# Designing a minibinder against putative tail tubular protein A

Target, putative tail tubular protein A: MTLLDAINISLTAIGEYRITSDTVRNPTIGIVKDTLETKRKLLLSDGWWFNEREMTLYPDVEGYIYLPSTTIDIYDAASDVMYGENEDGLLLDYATNNIVFDESKLLRIVFDTPFEHMPEMAQQIVAYEAAMQVYANDLGVDNQYQNLDRQAQEAFRVLHKQNLRNRRYSTSKTGRYRRIRSALYT

Starting binder: DEEEEILEALKEAAEEIIDDMQETGIIDPEIAEKVKEALSKSTDPAIVYMYVVLFEETKERRLQ

All structures and shifts in binding described here come from a computer model that evaluates predicted interfaces, and none is measured.

## The end of binder helix 3

Candidate 1. What does T58I, in the binder's third helix, do to predicted affinity?

Prediction: Affinity is essentially unchanged, so the starting binder remains the parent sequence, the best design so far and the base for each new candidate. Binder Thr58 rests against target Tyr66, and isoleucine does the same, although binder Arg62 loses its packing on that ring. Both side chains branch at the beta carbon, which suggests that shape matters more here than the threonine hydroxyl.

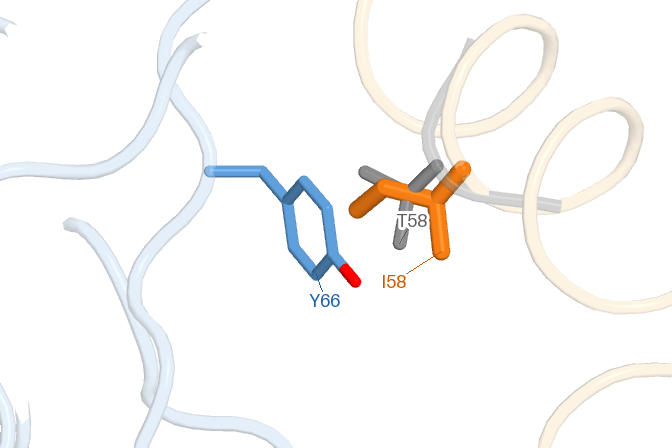
T58I beside target Tyr66, with the old side chain gray, the new one orange and target residues blue. Each close-up shows one of several predicted models, with close polar atoms joined by dashes; the discussion ignores those that don't recur across predictions.

Candidate 2. How does R62V, near the binder's C-terminus, compare?

Prediction: The score is about level, and the change is not kept. Binder Arg62 forms salt bridges with target Asp60 and Glu62 and lies against Glu62 and Tyr66. Valine retains only the Tyr66 contact, while binder Ala46 settles against target Arg53. The salt bridges appear dispensable, perhaps because water competes for charges at an interface edge.

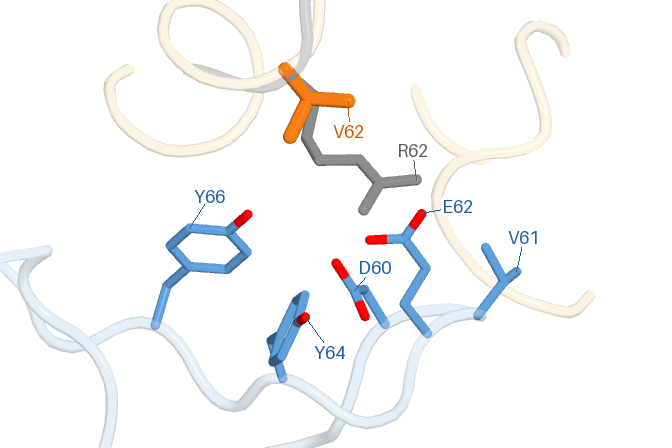
R62V with target Asp60, Glu62 and Tyr66.

## The loop between binder helices 1 and 2

Candidate 3. What follows from I26L in this loop?

Prediction: Predicted affinity decreases, and the parent sequence stands. Binder Ile26 makes a backbone-to-backbone hydrogen bond with target Val61, and leucine preserves it, so the contacts do not explain the loss. Isoleucine's branching may help hold the loop in a suitable shape.

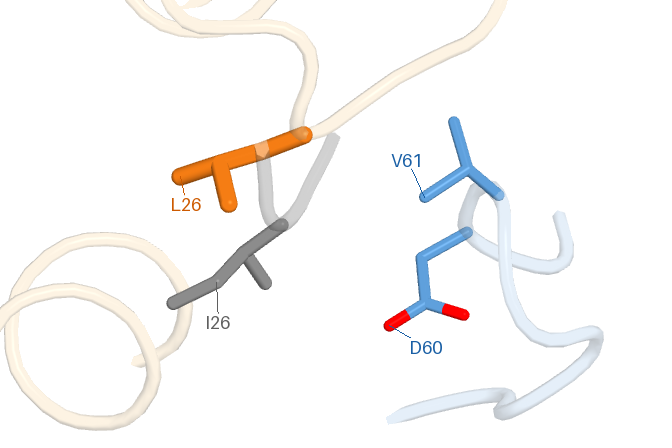
I26L near target Asp60 and Val61.

Candidate 4. How does the neighboring change I27P fare?

Prediction: It is predicted to diminish binding sharply and is dropped. Binder Ile27 only grazes target Asp60 and Val61, yet with proline the model cannot place the binder reliably. Proline restricts backbone angles and lacks an amide hydrogen, so it may distort the loop that presents Ile26 to the target.

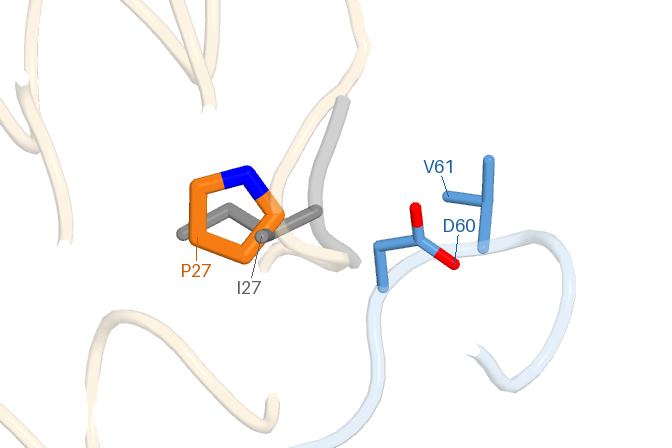
I27P overlaid on the parent's pose, near target Asp60 and Val61.

## The binding face of helix 3

Candidate 5. What is the effect of T58L+R61M, about a helical turn apart?

Prediction: The pair brings a large predicted loss and is discarded. Binder Thr58 and Arg61 both lean on target Tyr66, but the candidate has no dependable pose in which to inspect their replacements. Leucine alters the branching at 58 and methionine removes the charge at 61. Either could be responsible.

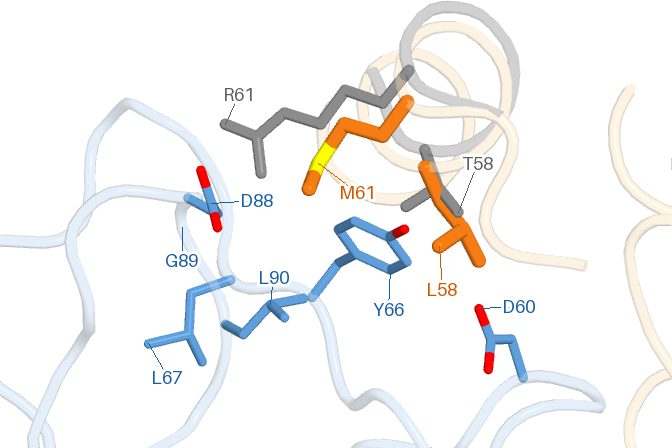
T58L+R61M overlaid on the parent's pose, with target Asp60, Tyr66, Leu67 and Gly89.

Candidate 6. What happens with Y51A, midway along the helix?

Prediction: Expected affinity falls steeply, so Tyr51 stays. This binder residue packs against target Met55 and hydrogen-bonds to the backbone of target Thr56, in a strand. Alanine's methyl group can replace neither the ring nor the hydroxyl, and the binding mode becomes uncertain. Tyr51 seems to be an anchor.

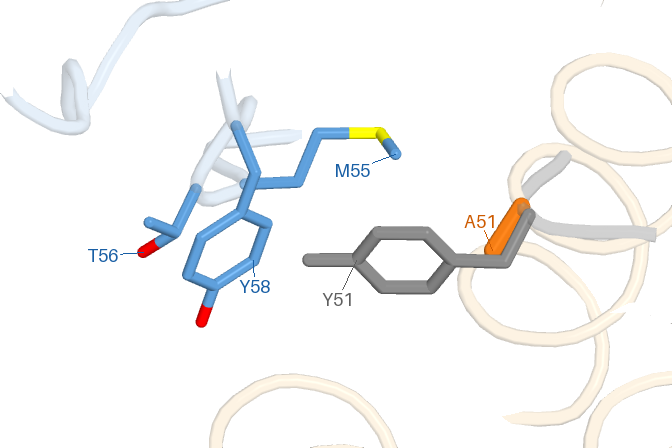
Y51A overlaid on the parent's pose, with target Met55, Thr56 and Tyr58.

Candidate 7. Where does Y51F+R62M rank?

Prediction: It is far inferior by the score and is set aside. No trustworthy complex emerges. Phenylalanine keeps the ring of binder Tyr51 but lacks the hydroxyl for bonding to target Thr56, and methionine cannot form the salt bridges of binder Arg62. Since R62V gives up those bridges at little cost, the missing hydroxyl is the likelier cause, though the pair does not prove it.

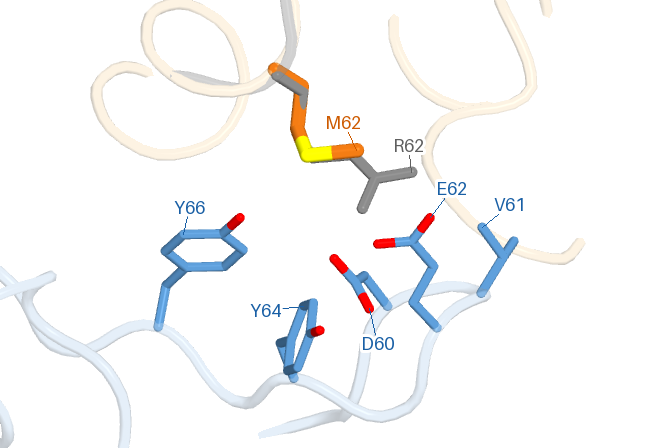
R62M from Y51F+R62M, overlaid on the parent's pose near target Asp60, Glu62 and Tyr66.

Candidate 8. What does L54F do in the middle of this helix?

Prediction: Predicted affinity increases, and this candidate becomes the parent sequence. Binder Leu54 sits against target Tyr66, Leu67 and Pro68. Phenylalanine keeps Tyr66 and Pro68, gives up Leu67 and reaches target Leu57 and Ile65, plausibly covering more of this nonpolar patch.

Other contacts shift too. Binder Tyr51 gains packing on target Thr56 and Tyr58, and binder Arg62 on target Asp60. Binder Lys34 parts from target Tyr58, and binder Met50 from target Arg53.

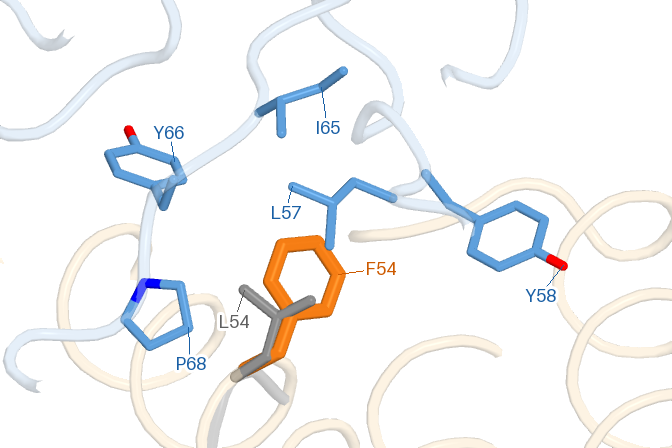
L54F with the old binder overlaid on the new pose, among target Leu57, Ile65, Tyr66 and Pro68.

## Binder helix 1

Candidate 9. How does E4D, near the N-terminus, affect the design?

Prediction: Expected affinity holds steady, and the parent sequence is retained. Neither glutamate nor aspartate at binder position 4 has a lasting contact with the target. The change keeps the charge and shortens a side chain that the interface apparently does not use.

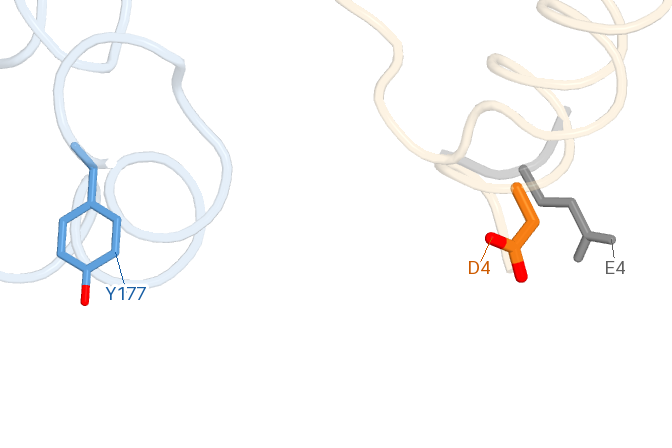
E4D, with target Tyr177 drawn.

## Binder helices 2 and 3 together

Candidate 10. What comes of M50H+Y51R, at adjacent positions in helix 3?

Prediction: The pair is expected to reduce affinity greatly and is not adopted. In the parent sequence, binder Met50 nestles against target Met55, Pro68 and Phe111. Binder Tyr51 lies on target Met55, Thr56 and Tyr58 and bonds to the Thr56 backbone. With histidine and arginine, no convincing pose is found. Polar or charged groups probably suit this largely nonpolar surface poorly, but their separate effects are unknown.

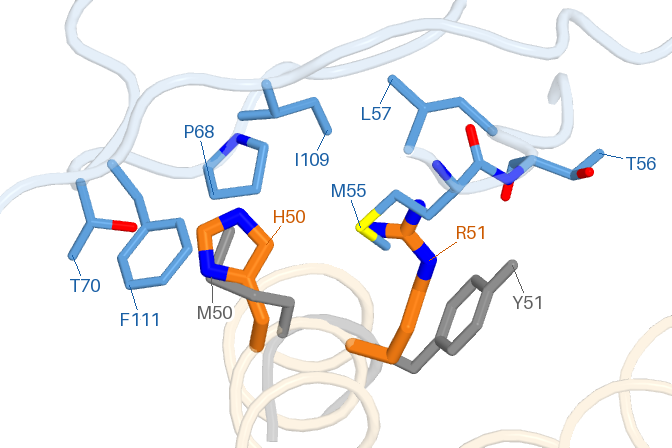
M50H+Y51R overlaid on the parent's pose, with target Met55, Thr56, Pro68 and Phe111.

Candidate 11. How does T58F in helix 3 compare with the parent sequence?

Prediction: It is predicted to diminish binding severely, so threonine remains. Binder Thr58 touches target Tyr66, whereas the phenylalanine candidate cannot be positioned with confidence. Taken with the tolerated isoleucine and the loss in the pair containing leucine, this suggests that the site favors a compact, beta-branched residue and has little room for a ring.

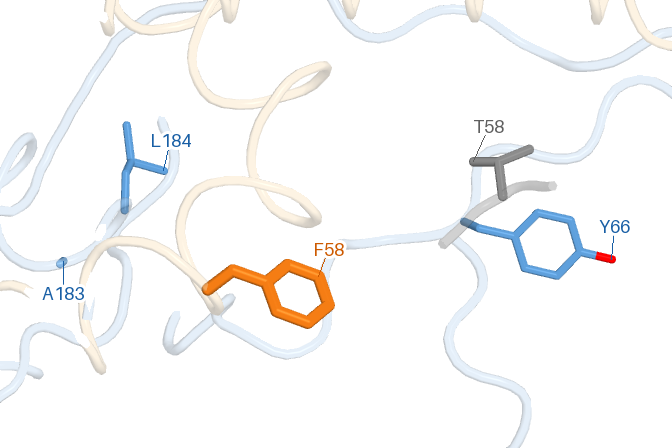
T58F overlaid on the parent's pose, beside target Tyr66.

Candidate 12. What results from V35M+A46M, in helices 2 and 3 respectively?

Prediction: The pair is expected to enhance affinity, and both changes enter the parent sequence. Binder Met35 packs on target Tyr58, as valine does. Binder Ala46 hardly reaches target Arg53, but Met46 lies against both Arg53 and target Phe111. Binder Lys34 regains its contact with target Tyr58, while binder Tyr51 loses that ring and binder Phe54 loses target Ile65.

A long, flexible side chain suits the aliphatic stem of an arginine and the face of an aromatic ring. Met46 is therefore a plausible contributor, but neither change is tested alone in this parent.

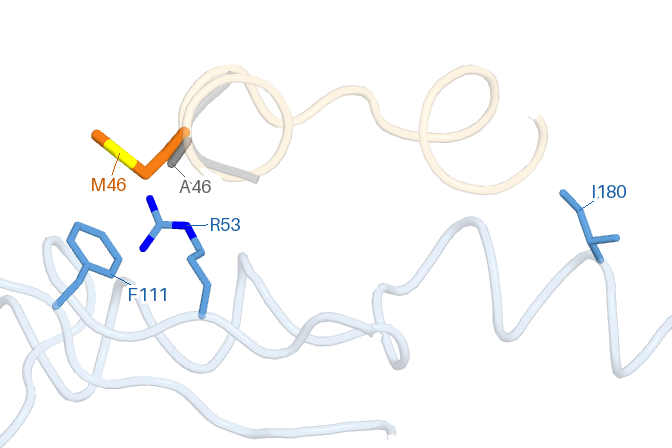
A46M from V35M+A46M, with target Arg53 and Phe111.

Candidate 13. What does M50N+R62Y, both in helix 3, do to predicted binding?

Prediction: Predicted affinity decreases markedly, and neither change is kept. Binder Asn50 still touches target Met55 and Phe111 and adds a hydrogen bond to target Thr70. Binder Tyr62 packs on target Asp60 and Tyr66 and hydrogen-bonds to Asp60, but the salt bridges and the contact with target Glu62 disappear. Binder Arg61 also loses its hydrogen bonds to the backbones of target Leu67 and Gly89.

The new hydrogen bonds evidently do not compensate. A polar amide on a greasy patch may be costly, as may a bulky ring at 62, and the pair cannot distinguish them.

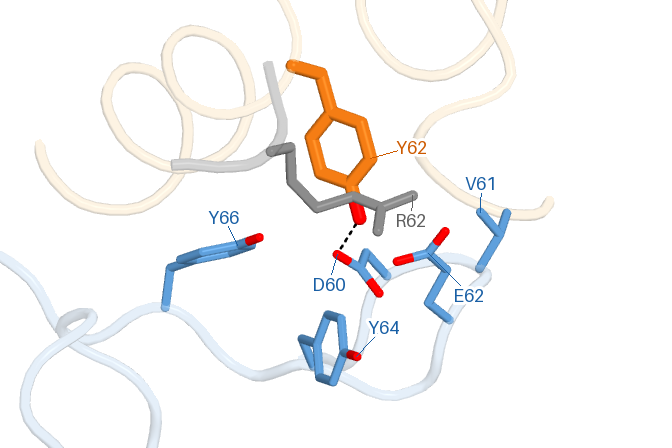
R62Y from M50N+R62Y, with target Asp60, Glu62 and Tyr66.

Candidate 14. How does M35L in helix 2 turn out?

Prediction: A large predicted loss leaves Met35 in place. Leucine still contacts target Tyr58, and the differences appear along helix 3. Binder Val53 picks up target Pro68, and binder Phe54 trades target Tyr58 for Met55 and Ile109. Binder Glu57 loses its hydrogen bonds to the side chain and backbone of target Ser69.

Both valine and methionine are accommodated at 35, so length alone is an unlikely explanation. Leucine's branched tip may instead nudge the helices into a poorer alignment with the target.

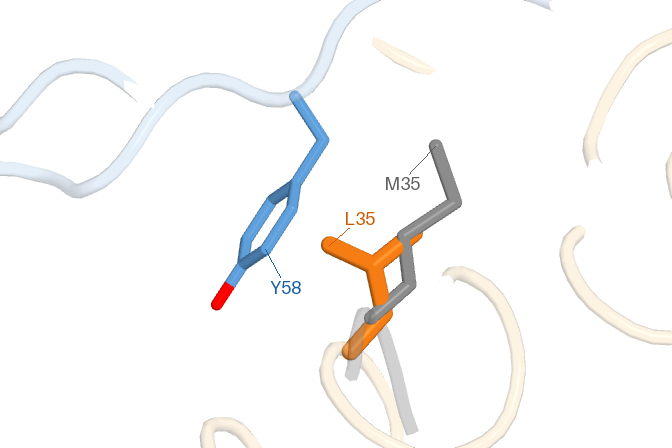
M35L against target Tyr58.

Candidate 15. What happens when F54L restores the starting residue in helix 3?

Prediction: This candidate is superior by the score and becomes the parent sequence. Binder Phe54 contacts target Leu57, Tyr58, Tyr66 and Pro68, while leucine returns to Tyr66, Leu67 and Pro68. Binder Glu57 loses its packing on target Pro68, binder Arg61 its bond to the target Gly89 backbone, and binder Arg62 its packing on target Glu62.

These contacts do not account for the gain. Phenylalanine is favored alongside binder Val35 and Ala46, and leucine alongside Met35 and Met46, so the best size at 54 seems to depend on the rest of the binding face.

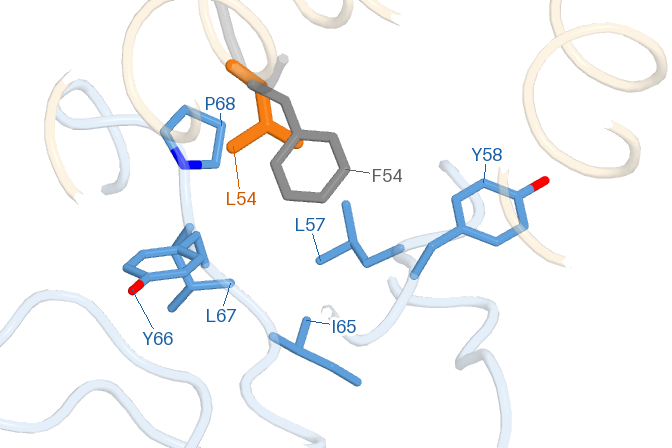
F54L among target Leu57, Tyr58, Tyr66, Leu67 and Pro68.

Candidate 16. What is the effect of E30K+T58I, in helices 2 and 3?

Prediction: Predicted affinity stays about the same, and the parent sequence is unchanged. Binder position 30 has no persistent target contact with either charge. Binder Ile58 again takes threonine's place against target Tyr66, while binder Met50 loses its contact with target Ile109. The result agrees with the earlier tolerance for isoleucine at 58.

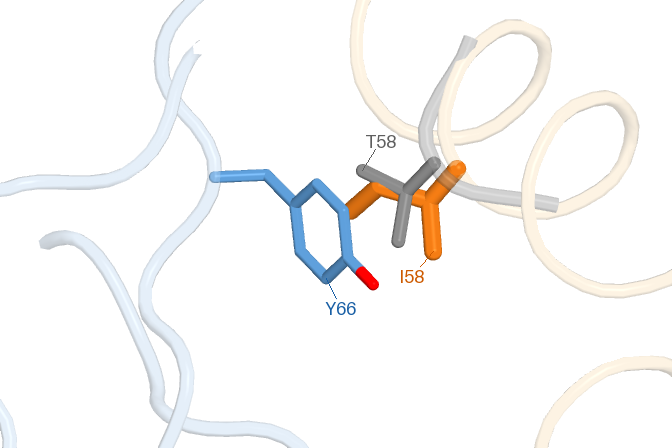
T58I from E30K+T58I, beside target Tyr66.

## The complete interface

Best design overall: DEEEEILEALKEAAEEIIDDMQETGIIDPEIAEKMKEALSKSTDPMIVYMYVVLFEETKERRLQ

This is candidate 15, which differs from the start only by V35M+A46M. Its predicted affinity is far higher than the starting binder's, and its interface is modelled with confidence.

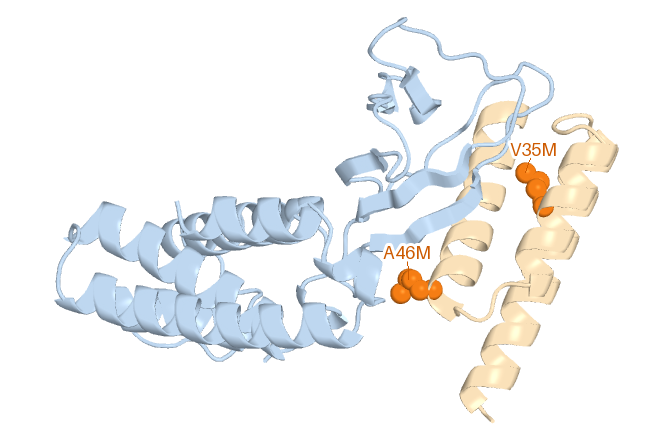
The final complex, with the target pale blue, the binder pale orange and the side chains that differ from the start as orange spheres.

The predictions favor a nonpolar face on helix 3 covering the target's strands. Binder Met46, Ile47 and Met50 together cover target Arg53, Met55, Ile109 and Phe111, with binder Asp44 forming a salt bridge to Arg53. Binder Tyr51 supplies a ring for target Met55 and a hydrogen bond to the Thr56 backbone, and every candidate replacing it suffers a large predicted loss. On helix 2, binder Ile31, Lys34 and Met35 gather around target Tyr58.

Against the target loop from Tyr66 to Ser69, the predictions favor a hydrophobic residue at binder position 54, leucine when Met35 and Met46 are present, and threonine or isoleucine at 58. Binder Glu57 hydrogen-bonds to target Ser69, and binder Arg61 to the target Leu67 backbone. Isoleucine is preferred over leucine at binder position 26, whose backbone bonds to target Val61. Binder positions 4 and 30 tolerate the changes tried, and 62 accepts valine.

The model disfavors proline at binder position 27, leucine at 35, alanine at 51 and phenylalanine at 58. Polar residues at 50 and the loss of Arg61 also look risky, although that evidence comes only from paired changes.